The target was an isochorismatase from Pseudomonadota, and the starting design was a helical minibinder of 88 residues.

Target sequence: MKSKFTVEQSCLLVIDVQGRLAEMMHQKKQLFQHISTMIEAAKLFNIPIHWFEQYPKGLGPTHADIKALLAAAQYHEKITFSACGDGDCESGFEQALRESGRQQCIVTGIEAHVCVYQTVLDLVANGFAVKVNQQAVSSRDKTNKKLALNNMQRAGAEITSTEMILFELMRTAEHPNFRQVSRLLK

Starting binder sequence: SDPLFEDLLEEGSNPERFKSIDDAFQMLATVVYVQGADLSGLSPEERAAFEELFDYVESREARLSPAAREAFRDARRAVERAERRRRQ

Predicted structure:
Amino acid sequence: MKSKFTVEQSCLLVIDVQGRLAEMMHQKKQLFQHISTMIEAAKLFNIPIHWFEQYPKGLGPTHADIKALLAAAQYHEKITFSACGDGDCESGFEQALRESGRQQCIVTGIEAHVCVYQTVLDLVANGFAVKVNQQAVSSRDKTNKKLALNNMQRAGAEITSTEMILFELMRTAEHPNFRQVSRLLK
Amino acid sequence: SDPLFEDLLEEGSNPERFKSIDDAFQMLATVVYVQGADLSGLSPEERAAFEELFDYVESREARLSPAAREAFRDARRAVERAERRRRQ
């Protein structure tokens, strides 16, 4: 039986929102709005943020609007599709998760069917609880996004949305950040 | 259709329109990332645009930022390796 995520056990992943690929994502405007909302909510909750860049020398930096929100995030550079590496040794990201004790991963970023997909499969296989925010992941092609979401759910991740996960984390309208989070959702 | 390859056809055929040489390289690097270093997967028109873009960046390699220049050399080696294998 899966349990609800808590602020105390959760972390947020912002995967590879870079360069030309970020500009070409299916529903890019909505994607960026939801990623931004998730980052700002994570700051309000004091949820740690893991910020990834894939091969930034070639693919370019994180999109400026998203990067501007990530000053306090923990940065990870990678060349593997999975944020967990290719299986031979512990990645810096895996070490950071183990040291934090955070076991609940909220996933955002691109591409849903490549780096997001492989990261989610590895996290689930490694015993982490994973929720993928379907409004905050995308691919250049919507069919690949739909396939990736289905396959990640079949692998053991839960599919969520921005409102679903933020209300789940708050539990009640009496949460100290309820008004601030509600303003982010408007 | 894939917007990256539409952009390749349009912008790769007109590489002087890029805002910087690093932007031109980012287009080239993104194409290699998406479809690999083996160019046989490209249509003839896409391959022609890619090769024009590649030549444009290569002729201006010294103008690339240090990080982009290192990445371009890696991409060049990967494309050349794939070309040699295809000829065998």

The site on the target combined the positive side chains of R20, K57 and R140 with a largely nonpolar surface that included L21, M24, Y55, G58, L59 and F81. All structures and effects on binding described here were predicted by computer, and none was measured in a laboratory. Each candidate was made from, and compared with, the best design up to that point, called the baseline.

## Candidate 1: Q26R, T30S

In binder helix 2, Q26 hydrogen-bonded to the backbone of target R20 and lay against L59, while T30 touched target L21. With Q26R and T30S, predicted affinity fell, and the baseline was kept. The arginine rested on target G60 without the hydrogen bond, and the serine only grazed R20 and L59. Either the lost bond or the loss of threonine's methyl group could have been responsible.

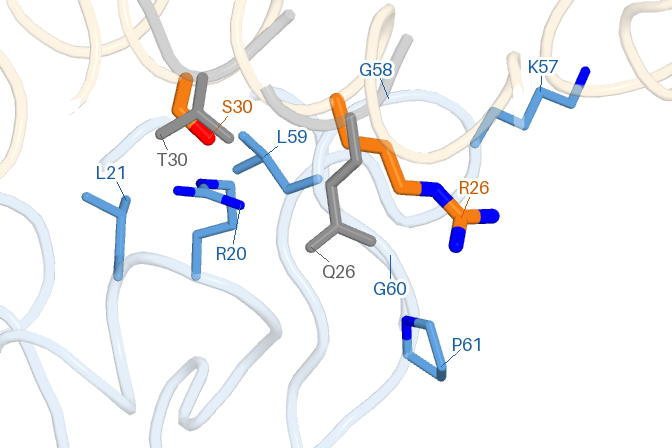
Binder edits Q26R and T30S are shown near target R20, L21, L59 and G60, with old side chains in gray, new ones in orange and target residues in blue. These views use one predicted model apiece and draw its polar contacts as dashes; the discussion ignores those that don't recur across predictions.

## Candidate 2: A67Y, D74I

Both edits lay in binder helix 4, where A67 touched target K57 and D74 brushed Y55. The candidate was far less likely to bind, by the model, and was discarded. It could not be placed reliably on the target, so its contacts were unknown. Added bulk and the loss of an acid may both have been unfavorable near the lysine.

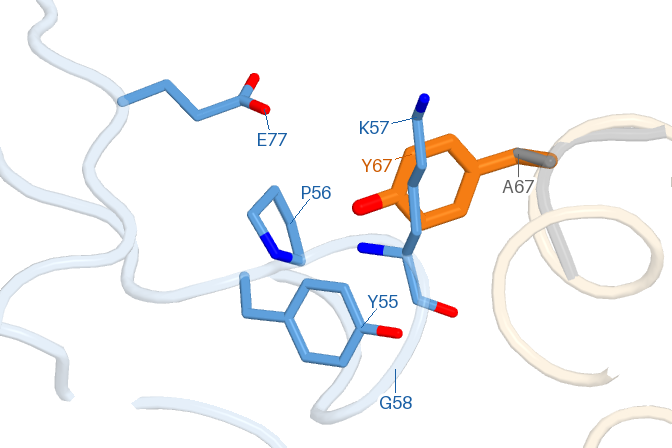
Binder edit A67Y is overlaid on the earlier design's pose, near target Y55, P56 and K57.

## Candidate 3: A29S, A67D, A78M

Three binder alanines were replaced: A29 against target G58, A67 against target K57, and A78, which had no lasting target contact. Predicted affinity rose, and all three edits entered the baseline. S29 added a hydrogen bond to the backbone of target G58, D67 stayed against K57, and M78 remained off the interface. The new bond and a negative charge near the lysine were both plausible contributors, but neither was isolated.

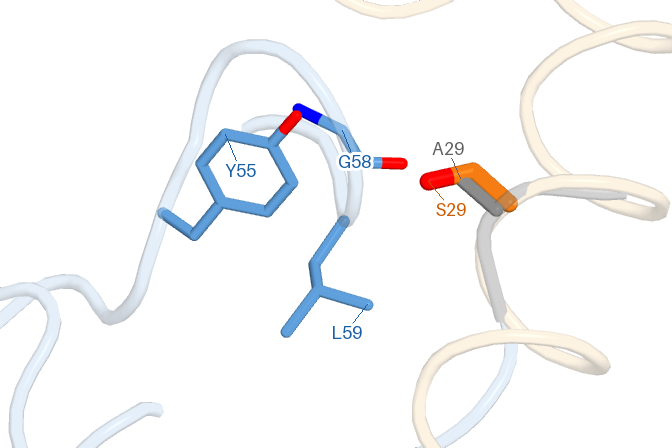
Binder edit A29S is shown with target Y55, G58 and L59.

## Candidate 4: D67W

Binder D67, which lay against target K57, became tryptophan. This edit was expected to reduce affinity sharply and was not kept. The ring touched both P56 and K57 of the target, so wider contact did not compensate. This position probably suited a small or acidic side chain better than a large aromatic one.

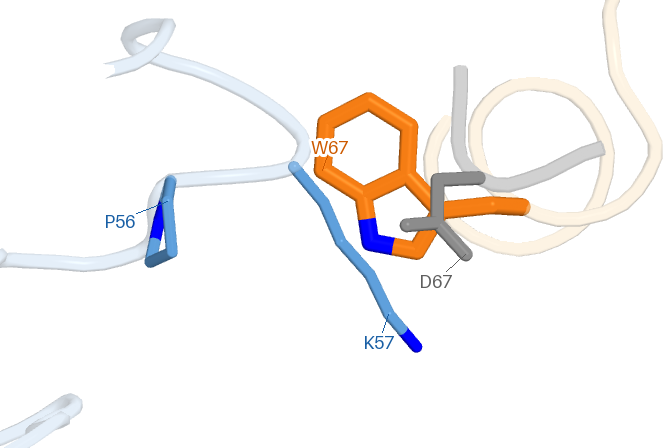
Binder edit D67W is shown beside target P56 and K57.

## Candidate 5: L64A, A75S

Neither L64, in a binder loop, nor A75, in helix 4, was in regular contact with the target. The pair of edits was expected to enhance affinity and was carried forward. The new residues also stayed off the interface, but contacts shifted elsewhere. Binder D23 gained a salt bridge to target R20, E70 settled against target K57, and D74 hydrogen-bonded to target Y55. Meanwhile, binder Q26 lost its packing against R20, and S29 lost its bond to G58. The edits may have acted indirectly, by adjusting how the helices sat.

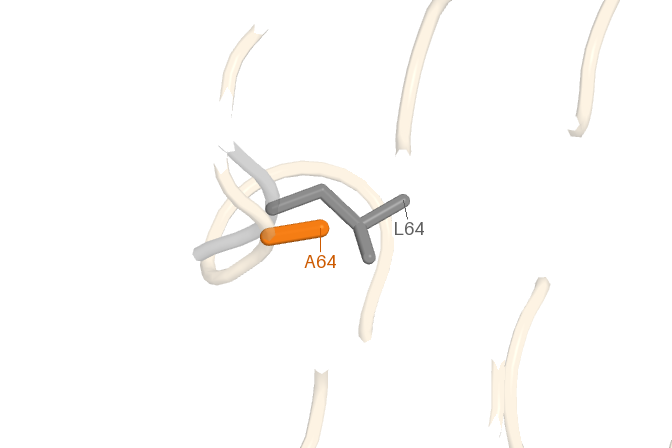
Binder edit L64A is shown, with no target residue near enough to draw.

## Candidate 6: Y33F, R60N

Y33 in binder helix 2 sat among target L21, Q54, L59 and F81, whereas R60 in helix 3 lay outside the interface. Predicted affinity was essentially unchanged, and the baseline stood. F33 kept those contacts except L21, and N60 made no lasting ones. The ring appeared to matter more than its hydroxyl.

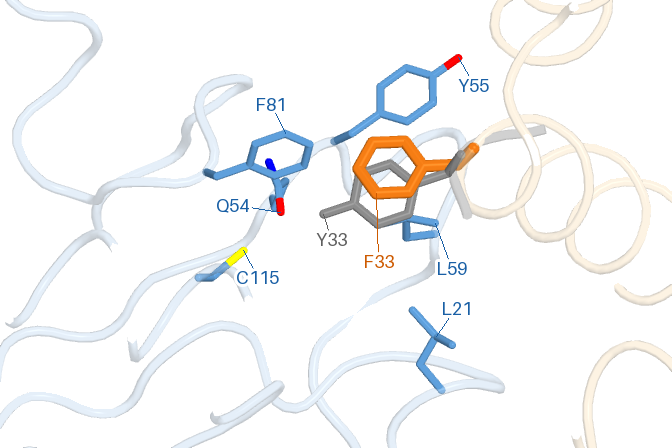
Binder edit Y33F is shown among target L21, Q54, L59 and F81.

## Candidate 7: Y33F

Y33F alone removed the hydroxyl from the binder ring that touched target L21, Q54, L59 and F81. By the model, this candidate was about as likely to bind as the baseline, which was retained. The phenylalanine met target Q54, Y55, L59 and F81, suggesting that either aromatic residue could cover this mostly nonpolar patch.

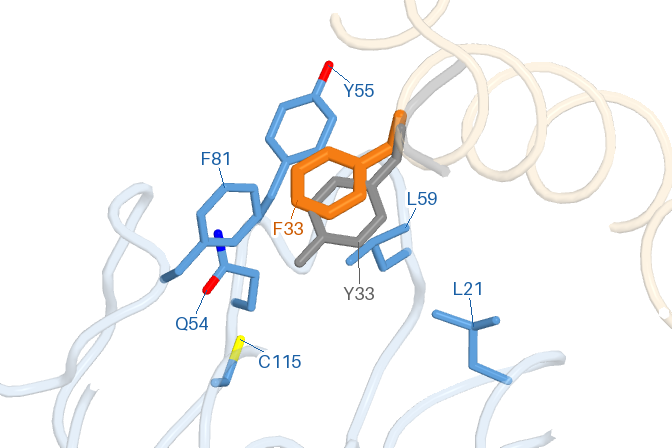
Binder edit Y33F is shown with target L21, Q54, Y55, L59 and F81.

## Candidate 8: D2M, Y33I, E70Q

Binder D2 and E70 formed salt bridges with target R140 and K57, respectively, and Y33 covered the patch around target L59 and F81. When all three were replaced, predicted affinity fell steeply, and the edits were dropped. No dependable bound arrangement emerged. Removing two charges and an aromatic ring probably weakened several parts of the interface at once.

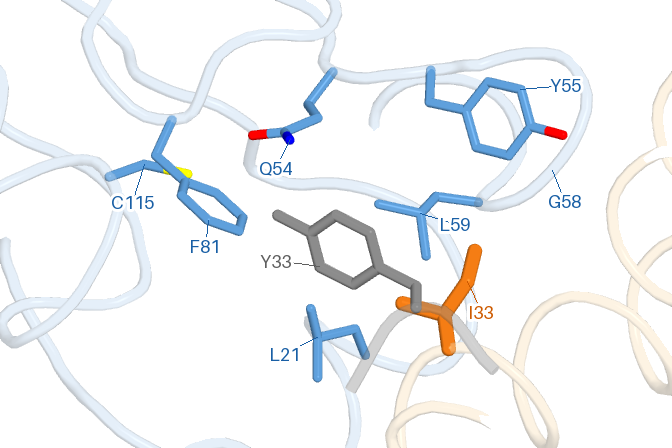
Binder edit Y33I is shown with target L21, Q54, Y55, L59 and F81.

## Candidate 9: F5L, Y33F, E52T, E70D

Binder F5 and E52 had no persistent target partners, Y33 occupied the patch around target L59, and E70 paired with target K57. The model made this candidate more likely to bind, and it became the baseline. F33 touched target Q54, Y55, L59 and F81, the shorter D70 scarcely reached K57, and L5 and T52 remained off the interface. Binder D23 lost its bridge to target R20, and V34 lost contact with target R140. These contacts did not explain the gain.

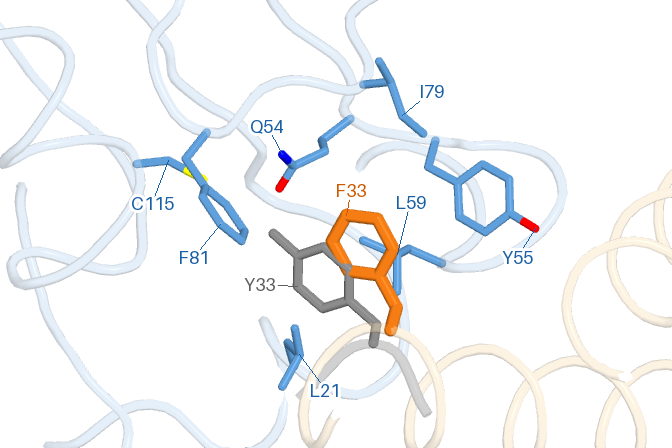
Binder edit Y33F is shown near target Q54, Y55, L59, I79 and F81.

## Candidate 10: D2P, P3Y, F33L

Near the binder's N-terminus, D2 paired with target R140, and P3 rested on M24 and R140. Binder F33 lay against target Q54, Y55, L59 and F81. The edits were expected to reduce affinity greatly and were rejected. P2 lost the salt bridge, Y3 only skimmed target M24, and L33 kept just Y55 and L59. Binder D7 also lost its packing against M24. The cost may have come from the terminus, the lost ring or both.

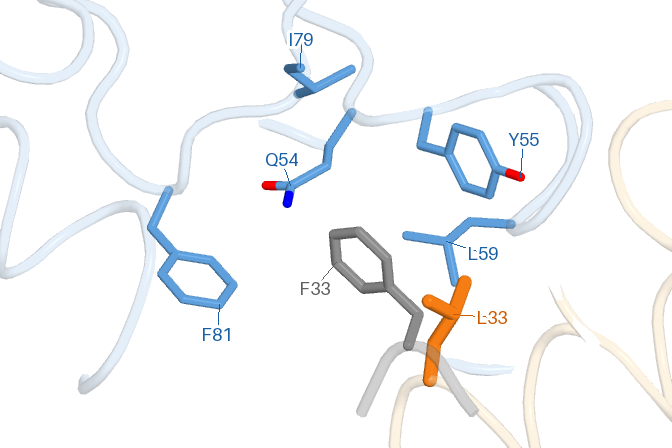
Binder edit F33L is shown among target Q54, Y55, L59, I79 and F81.

## Candidate 11: D7A

D7 in binder helix 1 formed a salt bridge with target R20 and touched M24. Predicted affinity rose with D7A, which joined the baseline. The alanine made only glancing contact with either residue. Binder D70 gained a salt bridge to target K57, while M27 and T30 lost their packing against target R20 and L21, respectively. The local contacts offered no clear reason, although D7 may have been dispensable because binder E11 also paired with R20.

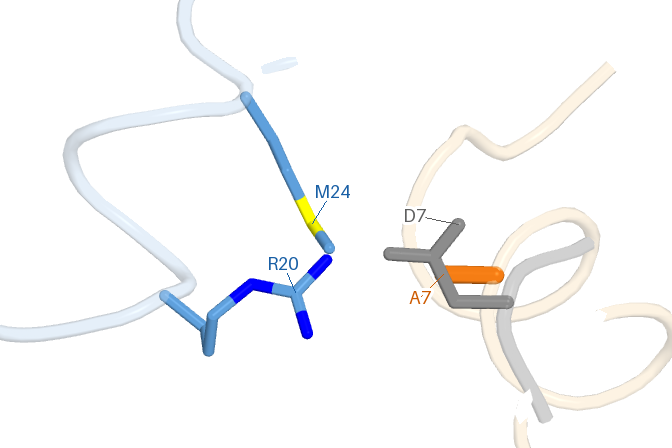
Binder edit D7A is shown beside target R20 and M24.

## Candidate 12: E11D, Q26L, T30H

Binder E11 paired with target R20, Q26 bonded to that residue's backbone and touched L59 and G60, and T30 lay on target L59. Binding became much less likely, by the model, so the baseline held. D11 preserved the salt bridge and H30 still met L59, but L26 lay on target G58 and L59 without a hydrogen bond. Binder D70 lost its bridge to target K57, and A71 its packing there. Leucine's inability to replace the glutamine's bond was one plausible cause.

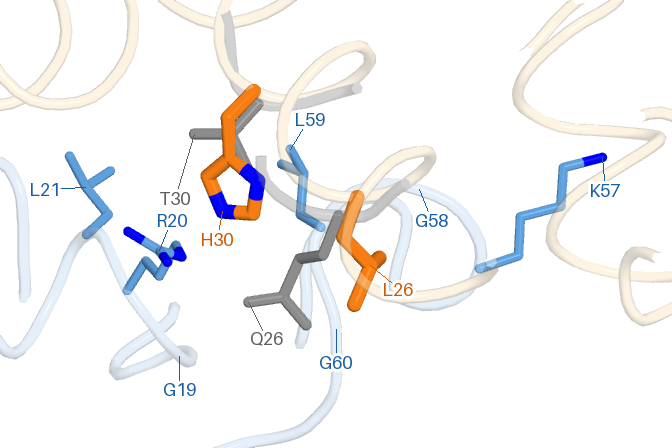
Binder edits Q26L and T30H are shown near target R20, G58, L59 and G60.

## Candidate 13: P3D, Q26V, M27W

Binder P3 rested on target M24 and R140, Q26 held the backbone of target R20, and M27 lightly touched that arginine. A large fall in predicted affinity followed the edits, and none was kept. W27 spread over target R20 and M24, but D3 hardly reached M24, V26 retained only L59, and binder D70 lost its bridge to K57. The tryptophan's added contact apparently could not offset these losses.

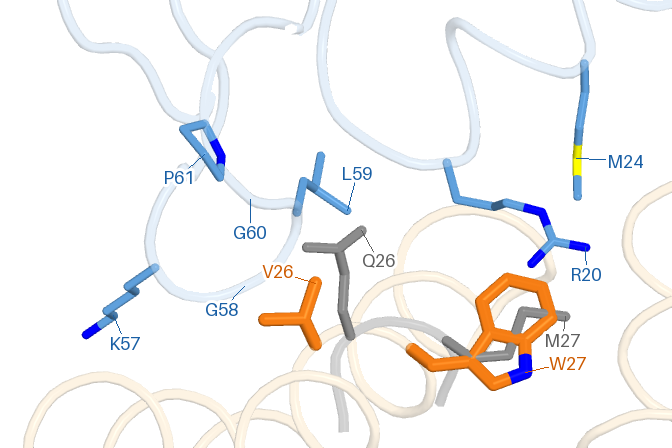
Binder edits Q26V and M27W are shown with target R20, M24 and L59.

## Candidate 14: P3E, Q26H, T30L, D74Q

Binder P3 touched target M24 and R140, Q26 bonded to the R20 backbone, and T30 met L59. Binder D74 had a hydrogen bond to target Y55 and a salt bridge to K57. Together, the edits were expected to reduce affinity strongly, and the baseline remained. L30 reached target L21 and L59, H26 lay on L59 and G60, and binder F33 gained contact with F81. However, E3 and Q74 made only faint contacts, and the backbone bond and the K57 bridges from positions 70 and 74 disappeared. Extra nonpolar contact seemed a poor exchange for these polar links.

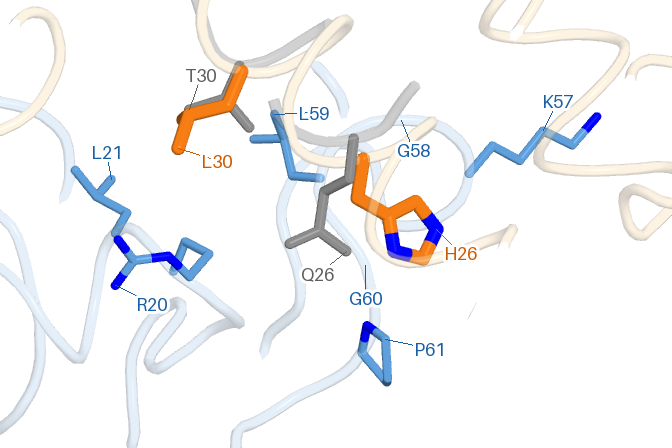
Binder edits Q26H and T30L are shown near target R20, L21, L59 and G60.

## Candidate 15: D2G, D67A

Two binder acids were replaced: D2, paired with target R140, and D67, against target K57. Predicted affinity fell, and both aspartates were retained. G2 had no stable target contact, whereas A67 still touched K57. Less negative charge facing these basic residues was the likely reason, though each edit's share was unresolved.

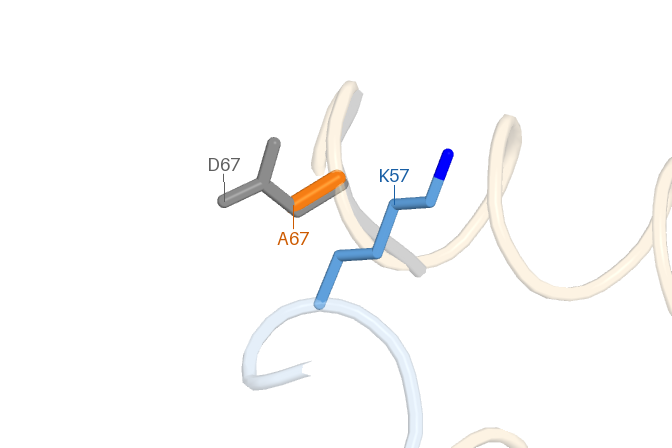
Binder edit D67A is shown beside target K57.

## Candidate 16: D2L, L4A, E11N, F33Y

Binder D2 and E11 bridged to target R140 and R20, L4 touched target M24, and F33 met target Q54, Y55, L59 and I79. This candidate was far less likely to bind, by the model, and was set aside. Both salt bridges vanished, A4 still reached M24, and Y33 touched L59 and F81. Elsewhere, binder D23 and M27 engaged target R20 and V34 met R140, while T30 left L59. Because tyrosine and phenylalanine had been interchangeable in candidate 7, the lost acids were the likelier cause.

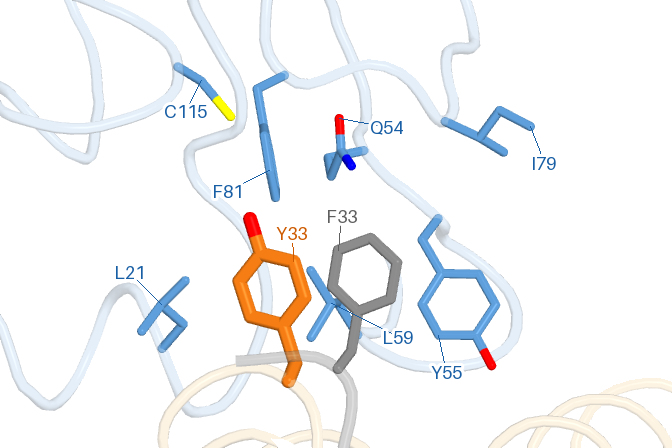
Binder edit F33Y is shown among target Q54, Y55, L59, I79 and F81.

## Candidate 17: T30R, F33I, A71S

Binder T30 lay on target L59, F33 on target Q54, Y55, L59 and I79, and A71 on target K57. The edits were expected to reduce affinity and were not adopted. R30 touched target R20 and L59, I33 kept only Y55 and L59, and S71 brushed Y55, K57 and G58. Binder Q26 lost its backbone bond and its L59 contact, and D74 lost its salt bridge. The missing ring, or displacement of Q26 by the long arginine, may have contributed.

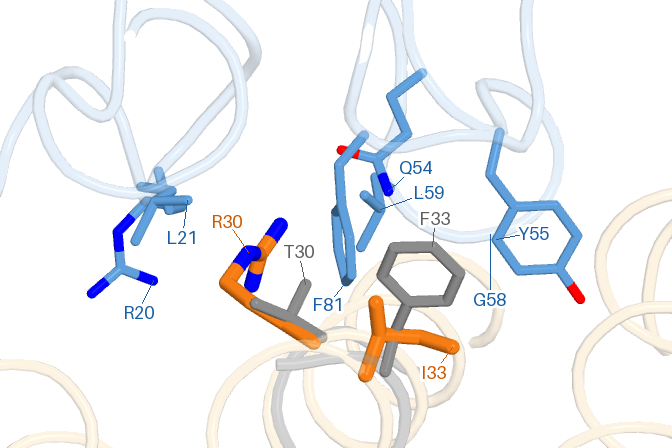
Binder edits F33I and T30R are shown with target R20, Q54, Y55 and L59.

## The final design

Candidate 11 was the best overall, with a predicted affinity far above that of the start and a confidently modelled interface. It carried F5L, D7A, A29S, Y33F, E52T, L64A, A67D, E70D, A75S and A78M.

Final binder sequence: SDPLLEALLEEGSNPERFKSIDDAFQMLSTVVFVQGADLSGLSPEERAAFETLFDYVESREARASPDARDAFRDSRRMVERAERRRRQ

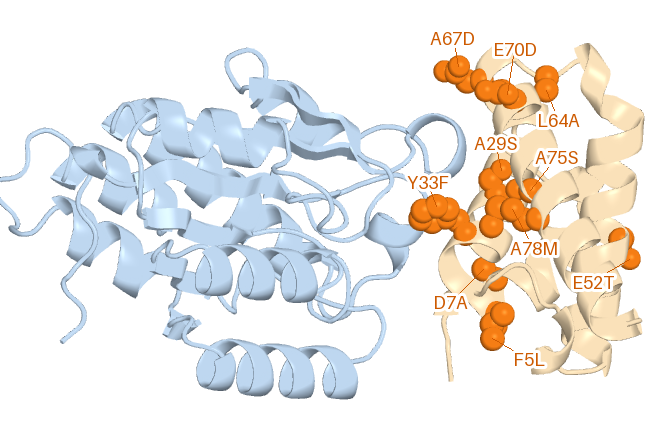
The whole final complex is shown with the target in pale blue, the binder in pale orange and side chains that differ from the start as orange spheres.

## What the predictions favored

The predictions favored binder acids facing the target's basic residues: D2 at R140, E11 at R20, and D67, D70 and D74 around K57, with D74 also bonding to target Y55. Not every salt bridge was worth keeping, since alanine was preferred to aspartate at binder position 7.

In binder helix 2, they favored glutamine at 26 to bond with the target R20 backbone, and phenylalanine or tyrosine at 33 to cover the patch around target Q54 and L59. Small binder residues S29, T30 and A71 fitted against target G58, L59 and K57, respectively, while P3 and L4 supplied nonpolar contact with target M24.

The clearest feature to avoid was a bulky aromatic residue at binder position 67, where tryptophan alone sharply lowered predicted affinity. Candidates that replaced binder D2, P3, Q26, T30 or D74, or put leucine or isoleucine at 33, were also consistently disfavored, although those edits were only ever tried alongside others.